Biochemist: Let's begin with the surface being covered. The target is a ribosomal protein acetylating enzyme from Fructilactobacillus florum, and the binder is a nanobody. What does it sit on?

Structural biologist: A face built from helices, strands and the loops between them, where nonpolar side chains lie close to acidic and basic ones. Most of the contact comes from the binder's long third loop, CDR3, with help from CDR1 and CDR2. Everything here is computed, not measured: each effect we discuss rests on how a structure prediction model scores the interface.

Biochemist: Here are the two chains, each numbered sequentially from its first residue rather than by an antibody scheme.
Target sequence: MSPIKIDHELSLRLPDVASDAPALFAQLAASRTTIAKWLPWADQITSPEQEATFLRMSKQDRGLLLVITADQRPVGMVSFNRFMNEQREAEVGYWLGNQVTGRGIMHRSLQALCEYGFANYPLEKIWVKVAVDNVASNAVVRGAGFQLKTVKPQALELHGRFHDENWWLLQATDFKPKRVSEKG
Starting nanobody, our first reference: QVQLQESGGGTVQPGGSLKLSCSAAPEYDIGFRTMGWFRQAPGQEREFVAGIKGGGGSTYYADSVKGRFTISRDNAMNAVYLQMNSVKAEDTAVYYCAASRRANEGWEERFYLYWGQGTQVTVSS

The two are predicted to dock like this:
């Protein structure tokens, strides 16, 4: 796939294992405490080589894993983690380095991923599932146009504790992709 | 694509023991992945049985099997196991091995991207 250019600053693209693994690891290492709070796997990635292993293995996965670049620098990832093809649904995951939070990067990246997903896959629904207590992530998902569909009690285990989880839904019929022109 | 292969299923008497195995080819390293065993009886939803986090991580068990079943892994063999002791009729099901994308995922079914074909366990006298 060609890179998804969001604007002059921001794009999504497929990973290049050799160049992206060190850069993504650096972002992860600098942001580990914050990321690992909600994504415990971050504690298990302690070297660029482990990130490279993940990126190589992900190329064999059925999902879609994209690097977020800000000013051509890798700063995080956004992905369709699961396709439920019979139901015409997908589930999204993401993370962003601490140094670039608060700039609307994840909001724009999530919108771009969803636009791509509805255009390129036979999807009716896209889900994002977020711990209720993850205030920042819930705000990003709500701002991206997702609607809170249900709260699942004790659905997510993090660091030995179970958390309630918000299940956010975006339907194809409610999504309005960017328009190039409204004049016919 | 990661291909998981279960083995060790069969018929066992109530109170007996059985050991299930799940492995993948060496090029598909599962040692860093969260691995899970799930089961499905006819006419029922698939349910979580036991899980083990990647990188030598913690284990977790469904209440219905806690104290009777033990999950373990052998990274040299690229395999995970489910030791089933003191089996009951309610343990009769098809057992599925499943693997996550990342090392330390939650236990919910949605975190598991790769699934084996399943192995039948039948508890009967």
């Amino acid at each position: 796939m060609s890179p998804i250019k969001i604007d002059h600053e921001l794009s999504l693209r497929l990973p290049d294992v050799a160049s992206d693994a060190p850069a993504l690891f650096a972002q992860l290492a600098a942001s580990r405490t914050t990321i690992a709070k909600w994504l415990p796997w971050a504690d298990q990635i302690t070297s660029p080589e482990q990130e490279a292993t993940f990126l190589r293995m992900s190329k064999q996965d059925r999902g879609l894993l994209l690097v977020i670049t800000a000013d051509q620098r890798p700063v995080g990832m956004v992905s369709f983690n699961r396709f439920m093809n019979e139901q015409r649904e997908a589930e999204v995951g993401y993370w962003l380095g601490n140094q670039v939070t608060g700039r609307g990067i994840m909001h724009r990246s999530l919108q771009a991923l969803c636009e791509y997903g509805f255009a390129n896959y036979p999807l009716e629904k896209i889900w994002v599932k977020v711990a209720v207590d993850n205030v920042a992530s819930n705000a990003v998902v709500r701002g991206a146009g997702f609607q809170l569909k249900t709260v699942k009690p004790q659905a997510l285990e993090l660091h030995g504790r179970f958390h309630d989880e918000n299940w956010w839904l975006l339907q194809a019929t409610d999504f309005k992709p960017k328009r190039v022109s409204e004049k016919g | 694509q990661v291909q998981l292969q279960e083995s060790g299923g069969g018929t066992v008497q109530p109170g007996g023991s059985l050991k299930l195995s799940c492995s993948a080819a060496p090029e598909y390293d599962i040692g860093f992945r969260t691995m899970g065993w799930f089961r499905q009886a006819p006419g029922q939803e698939r349910e979580f049985v036991a899980g083990i986090k990647g990188g030598g991580g913690s284990t977790y068990y469904a209440d219905s099997v806690k104290g009777r079943f033990t999950i373990s892994r052998d990274n040299a063999m690229n395999a995970v196991y489910l030791q089933m002791n003191s089996v009951k009729a309610e343990d009769t099901a098809v057992y599925y091995c499943a693997a996550s994308r990342r090392a330390n995922e939650g236990w919910e079914e949605r975190f598991y991207l790769y699934w084996g074909q399943g192995t039948q366990v039948t508890v009967s006298s």

Biochemist: The first candidate carries three CDR3 replacements, F111Q, L113F and Y114K. In the reference, F111 packs against the target's L156, L113 against its R82, and Y114 both packs against and hydrogen-bonds to its D61. What happens?

Structural biologist: It scores far below the reference, which stays in place. The model finds no docked arrangement it trusts, so there are no new contacts to read. Glutamine is a poor polar match for L156, which may contribute, but the three changes can't be separated here.

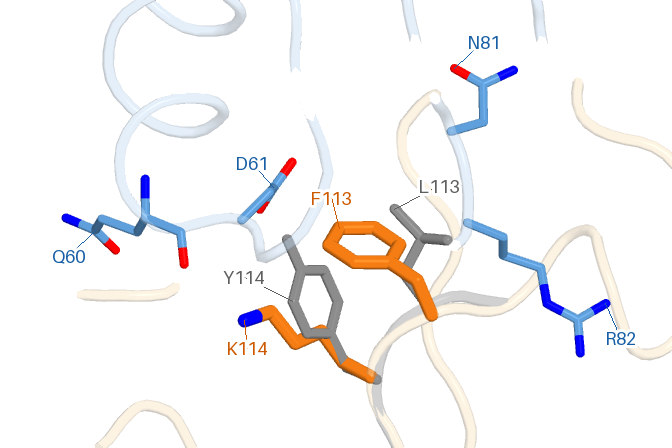
Close-up of L113F and Y114K laid onto the earlier design's pose, near target residues Q60, D61, N81 and R82, with old side chains gray, new ones orange and the target blue. Here and below, any dashes link polar atoms that lie close in one sampled model; the discussion ignores those that don't recur across predictions.

Biochemist: Next is R110F, also in CDR3. R110 forms salt bridges with the target's E91 and E165 and packs near R82 and K129, the latter a like charge.

Structural biologist: This single replacement is predicted to be strongly deleterious, and again no reliable pose emerges. The likely reason is charge: phenylalanine can't pair with the two glutamates.

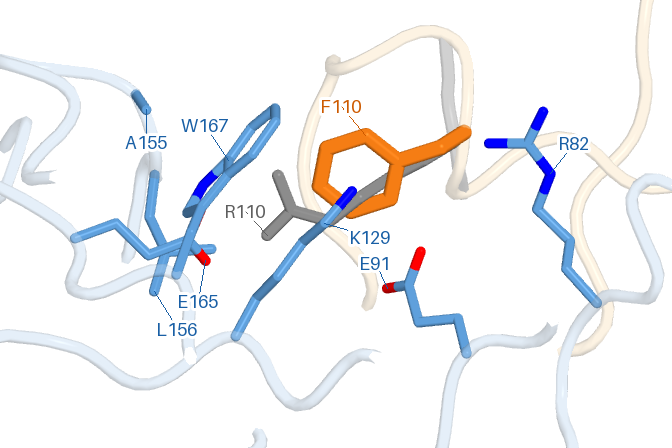
Close-up of R110F laid onto the earlier design's pose, with target residues including R82, E91, K129 and E165.

Biochemist: Now R102I, at a CDR3 arginine that packs on the target's W41 and F54 and forms a salt bridge with E51.

Structural biologist: The candidate scores above the reference and replaces it, so I102 is carried forward. The binder shifts. I102 packs on the target's F54, M57 and S58, while its backbone hydrogen-bonds to D61 and R62. Binder F32 now reaches Q44 and F54, although R101 loses its salt bridge with D61. Isoleucine suits the nonpolar F54 and M57, but the shift itself may matter as much.

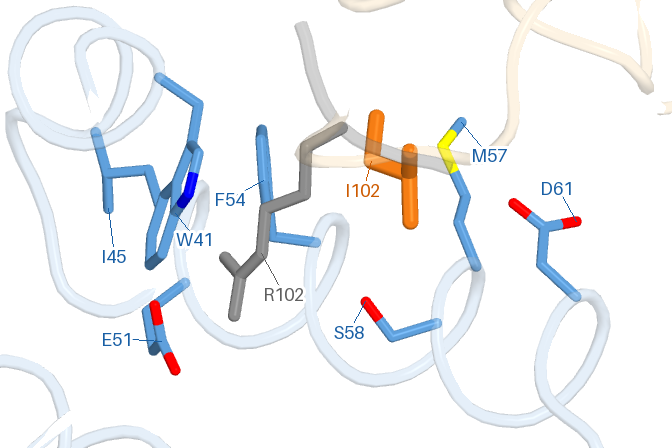
Close-up of R102I, with target residues including W41, E51, F54, M57 and D61.

Biochemist: The following candidate pairs R33Q in CDR1 with R110Q in CDR3. R33 has a salt bridge with the target's D61. R110 has its salt bridges with E91 and E165, plus a backbone hydrogen bond to R82.

Structural biologist: Predicted binding is greatly reduced, with no dependable pose, and the reference stands. Glutamine is polar but uncharged, so both sites lose their ionic pairing. The pair doesn't show how much each loss costs.

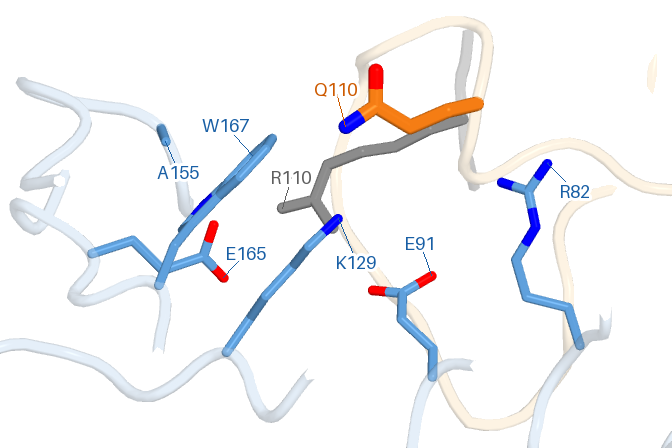
Close-up of R110Q laid onto the earlier design's pose, with target residues including R82, E91, K129 and E165.

Biochemist: Then D29T and F32K in CDR1, together with I102R in CDR3. D29 packs on the target's M57, F32 on Q44 and F54, and I102 on F54, M57 and S58.

Structural biologist: Far below the reference, once more without a pose to interpret. Placing a lysine where an aromatic ring met F54 is a plausible problem, but any of the three could be responsible.

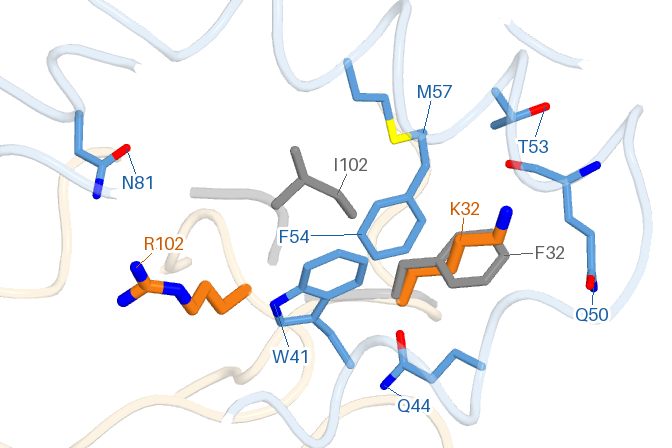
Close-up of F32K and I102R laid onto the earlier design's pose, with target residues including W41, Q44, F54 and M57.

Biochemist: What about L113V alone? In the current reference, L113 packs on the target's D61.

Structural biologist: It is predicted to be deleterious, and the reference is kept. V113 holds no lasting contact with the target, probably because valine is shorter. Binder residues F32 and R33 gain packing on the target's M57, but G54 loses its backbone hydrogen bond to Q44 and R101 its packing on N81.

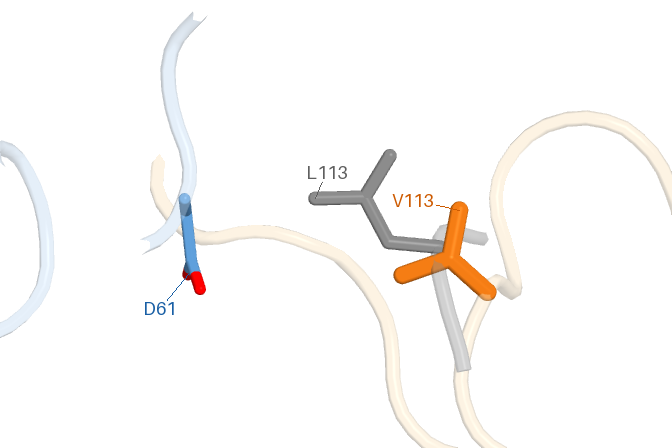
Close-up of L113V beside target residue D61.

Biochemist: And Y114R, which replaces the tyrosine that packs on and hydrogen-bonds to the target's D61?

Structural biologist: Predicted binding is reduced, so Y114 stays. R114 makes no steady contact, despite carrying a charge opposite to that of D61. Opposite charge alone, it seems, doesn't stand in for the tyrosine.

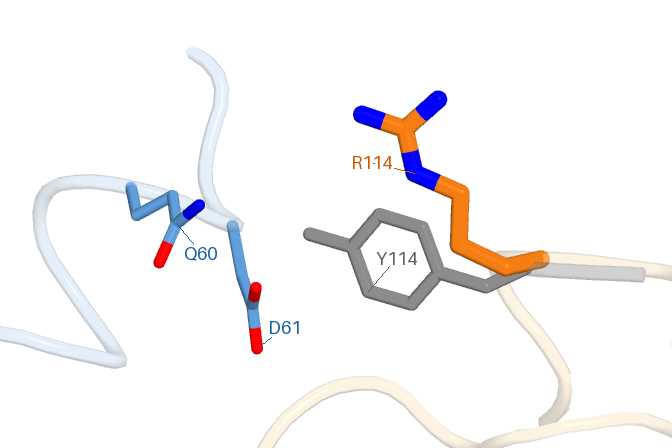
Close-up of Y114R, with target residues Q60 and D61.

Biochemist: Moving to CDR2, Y60Q changes a tyrosine that packs on the target's F162.

Structural biologist: That scores below the reference, which is unchanged. Q60 of the binder touches nothing consistently, and the nearby salt bridge between binder K53 and target E157 disappears. A polar glutamine probably offers F162 too little nonpolar surface.

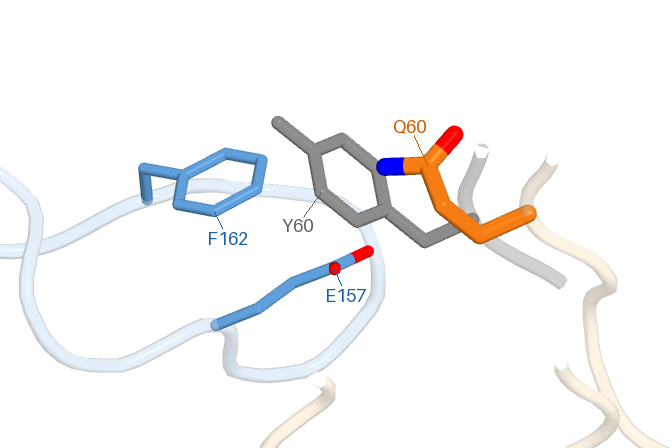
Close-up of Y60Q, with target residues E157 and F162.

Biochemist: The next candidate combines D29Y and F32I in CDR1 with W107N in CDR3. D29 packs on the target's M57, and F32 on Q44 and F54. W107 hydrogen-bonds to E157 and packs on both E157 and F162.

Structural biologist: The combination is predicted to be strongly deleterious, and the model offers no confident placement. Asparagine lacks the aromatic surface that tryptophan gives F162, a likely handicap, but the blame can't be assigned to one position.

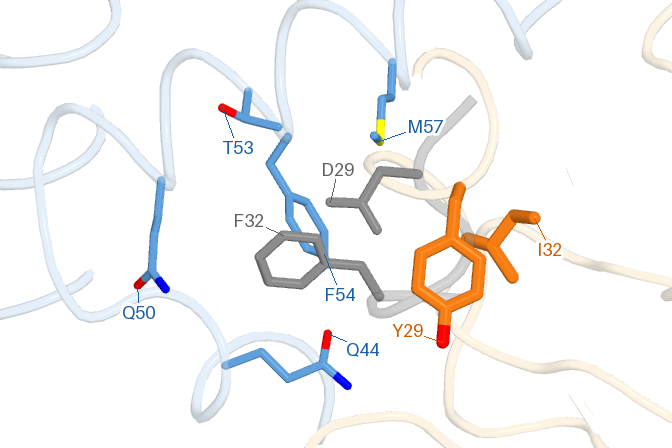
Close-up of D29Y and F32I laid onto the earlier design's pose, with target residues including Q44, T53, F54 and M57.

Biochemist: Now I102L with R110H. I102 packs on the target's F54, M57 and S58, with backbone hydrogen bonds to D61 and R62. R110 has the salt bridges to E91 and E165.

Structural biologist: It falls far below the reference. L102 keeps most of the contacts of I102, losing only the bond to R62, whereas H110 merely grazes R82 and K129. The pose moves, and binder W107 loses F162. Histidine's weaker positive charge is the likelier culprit, though the pair doesn't prove it.

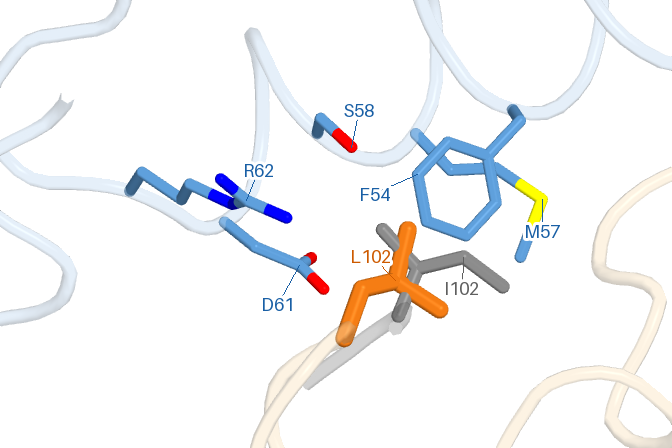
Close-up of I102L, with target residues F54, M57, S58, D61 and R62.

Biochemist: R101F is next, in CDR3. R101 packs on the target's D61 and N81 but lies near R62, a like charge.

Structural biologist: It is predicted to be neutral, so the reference keeps R101. F101 packs on R82 instead. Relief from the like charge may offset the contacts lost at D61 and N81.

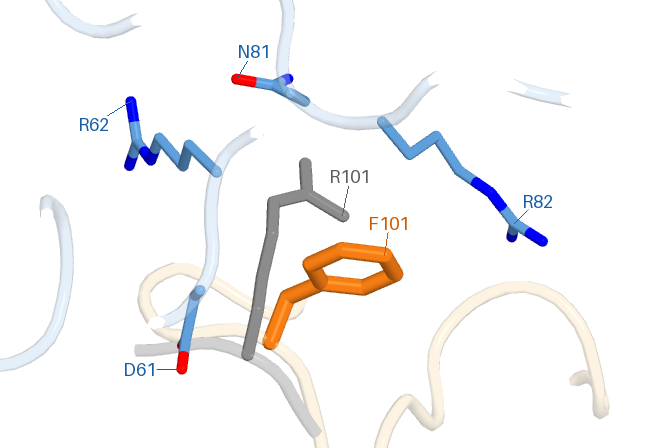
Close-up of R101F, with target residues D61, R62, N81 and R82.

Biochemist: A103F puts a large ring at a small CDR3 residue that already packs on the target's W41 and F54.

Structural biologist: Predicted binding is reduced, and A103 remains. F103 still meets W41 and F54, but binder F32 loses F54 and I102 loses S58. The added bulk probably crowds its neighbors.

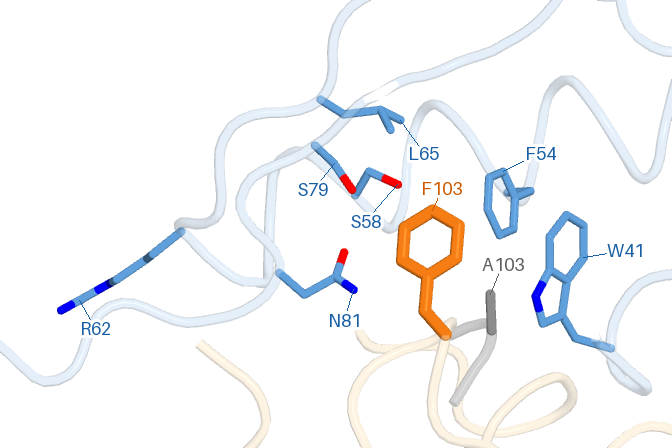
Close-up of A103F, with target residues including W41, F54, S58 and N81.

Biochemist: R33W returns to the CDR1 arginine paired with the target's D61.

Structural biologist: The score drops far below the reference, with no pose to rely on. Tryptophan has no positive charge for D61, which is the simplest explanation.

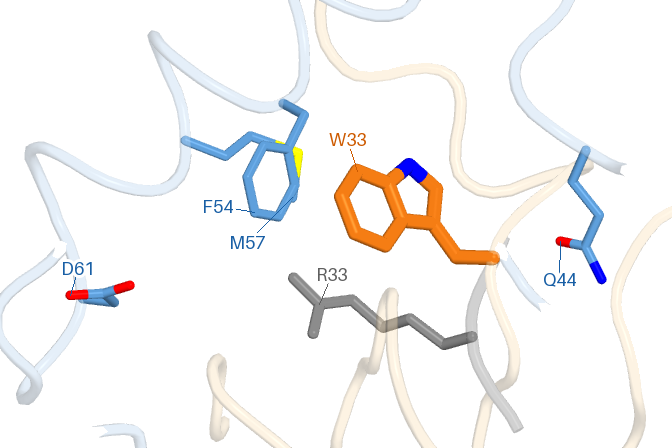
Close-up of R33W, with target residues Q44, F54, M57 and D61.

Biochemist: N104A changes a CDR3 residue that has no steady target contact in the current reference. Does it matter?

Structural biologist: It scores above the reference, so A104 is carried forward. A104 doesn't touch the target steadily either, and the backbone hydrogen bond from binder G54 to target Q44 is lost. The contacts don't explain the gain.

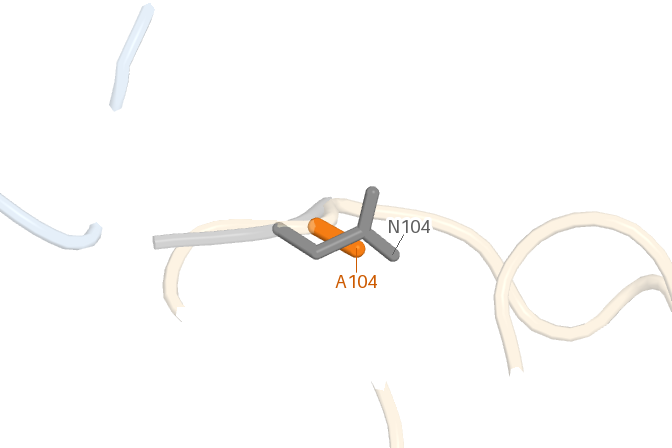
Close-up of N104A, where no target residue is close enough to be drawn.

Biochemist: With A104 in place, consider I102R plus Y114K. I102 packs on the target's F54, M57 and S58, and Y114 packs on and hydrogen-bonds to D61.

Structural biologist: The pair is predicted to be deleterious, so neither change is kept. R102 packs on W41 and F54 and forms a salt bridge with E51. K114 hydrogen-bonds to the backbone of Q60 but gives up D61. That loss may count against it, although the two effects remain entangled.

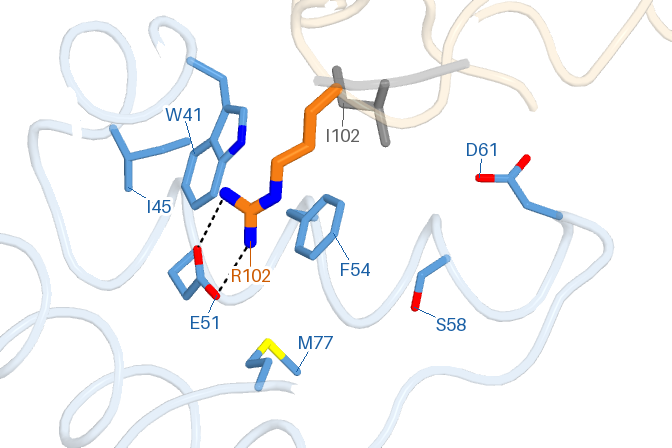
Close-up of I102R, with target residues including W41, E51, F54 and D61.

Biochemist: Another triple: F32L in CDR1, K53R in CDR2 and R101M in CDR3. F32 packs on the target's Q44 and F54, K53 has a salt bridge and a backbone-directed hydrogen bond to E157, and R101 packs on D61 and N81.

Structural biologist: Predicted binding is improved, and all three replacements enter the reference. L32 still packs on F54, and R53 preserves both interactions with E157. M101 touches D61, R62 and N81. Each new residue broadly keeps its predecessor's role, and methionine brings no positive charge near R62. Which change helps most is unknown.

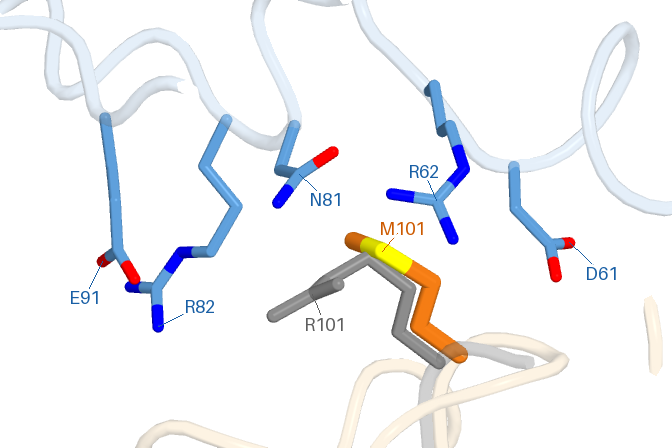
Close-up of R101M, with target residues D61, R62, N81, R82 and E91.

Biochemist: Then G54S and Y60I in CDR2, with E105I in CDR3. G54 makes a backbone hydrogen bond to the target's Q44, Y60 packs on F162, and E105 packs on P40 and W41.

Structural biologist: Together they leave predicted binding unchanged, and the reference is retained. S54 still hydrogen-bonds to Q44, I60 still packs on F162, and I105 packs on L39, P40 and L156. Nonpolar isoleucine suits those surfaces, yet the combination brings no net gain.

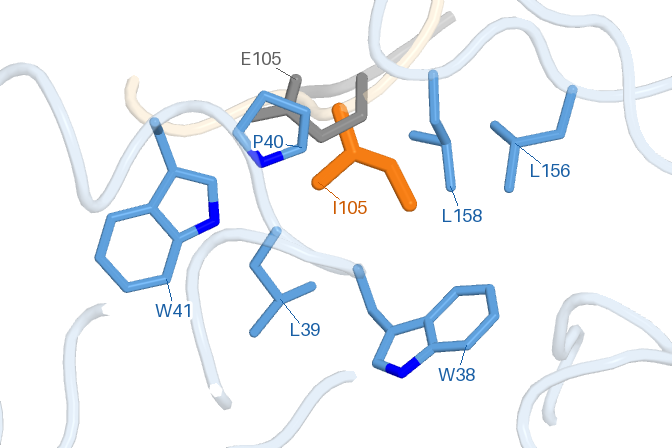
Close-up of E105I, with target residues including L39, P40, W41 and L156.

Biochemist: Finally, Y28E in CDR1 with I102R in CDR3. Y28 has no steady target contact, while I102 packs on the target's F54, M57 and S58 and makes backbone hydrogen bonds to D61 and R62.

Structural biologist: This candidate scores above the reference, and both replacements are adopted. E28 only brushes Q60. R102 packs on F54, M57, S58 and L65, and its side chain hydrogen-bonds to the backbone of F54. Binder L32 also gains I45, Q50 and T53, while R53 loses E157. Arginine's long side chain can combine packing with polar bonding, a possible reason, but the pair hides each share.

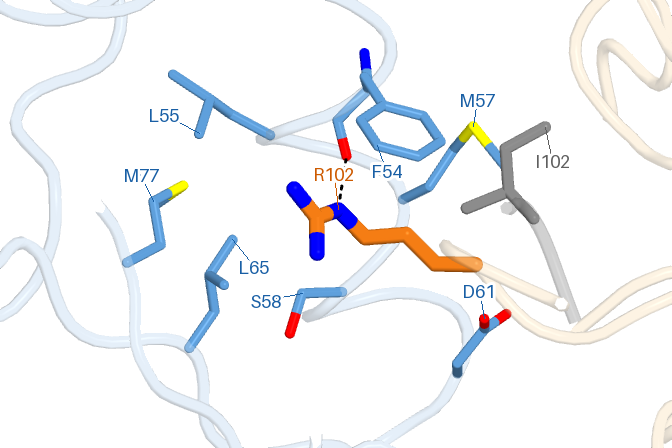
Close-up of I102R, with target residues including F54, M57, S58, D61 and L65.

Biochemist: So that is the best design overall. How does it compare with the start?

Structural biologist: It scores far above it, with a confidently predicted interface. It differs by Y28E, F32L, K53R, R101M and N104A; position 102 has returned to arginine, now in a different setting.
Final nanobody: QVQLQESGGGTVQPGGSLKLSCSAAPEEDIGLRTMGWFRQAPGQEREFVAGIRGGGGSTYYADSVKGRFTISRDNAMNAVYLQMNSVKAEDTAVYYCAASMRAAEGWEERFYLYWGQGTQVTVSS

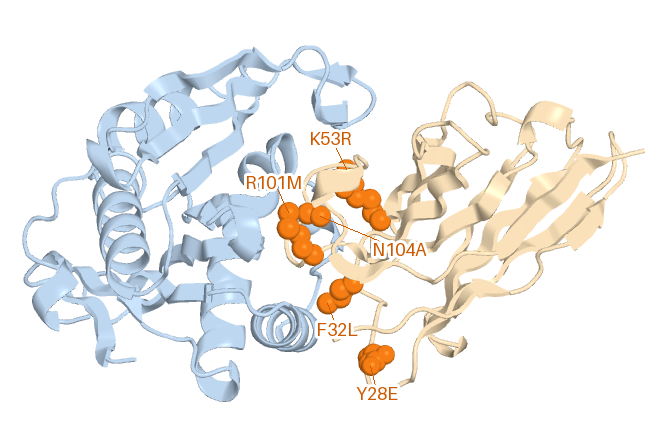
The whole final complex, with the target pale blue, the binder pale orange, and the side chains that differ from the start as orange spheres.

Biochemist: What, then, does this target want from a binder?

Structural biologist: The predictions favor positive charge at two binder positions above all. R110 faces the target's acidic E165, with E91 nearby in earlier poses, and R33 pairs with D61. R110F and R33W are each strongly deleterious alone, so uncharged side chains are best avoided at both.

Around them, the predictions favor keeping Y114 against D61 and L113 beside it, since Y114R and L113V each lower the score. Position 60 needs nonpolar surface for F162: glutamine hurts, while isoleucine is tolerated within a neutral trio. W107 appears to serve the same region, and F111 meets L156, but both were changed only in combinations.

Biochemist: And the more adaptable positions?

Structural biologist: Position 103 favors a small residue, as phenylalanine is deleterious. Position 101 accepts phenylalanine without loss, and methionine belongs to a successful trio. Leucine at 32 fits the nonpolar pocket around F54 and M57, though that too was tested only alongside other changes. Alanine at 104 helps for reasons the contacts don't reveal.

Position 102 carries the warning. Isoleucine beats arginine in the starting design, yet arginine returns in the best one, accompanied by Y28E. Its value seems to depend on the pose and its neighbors, so the predictions favor retesting it whenever the surroundings change.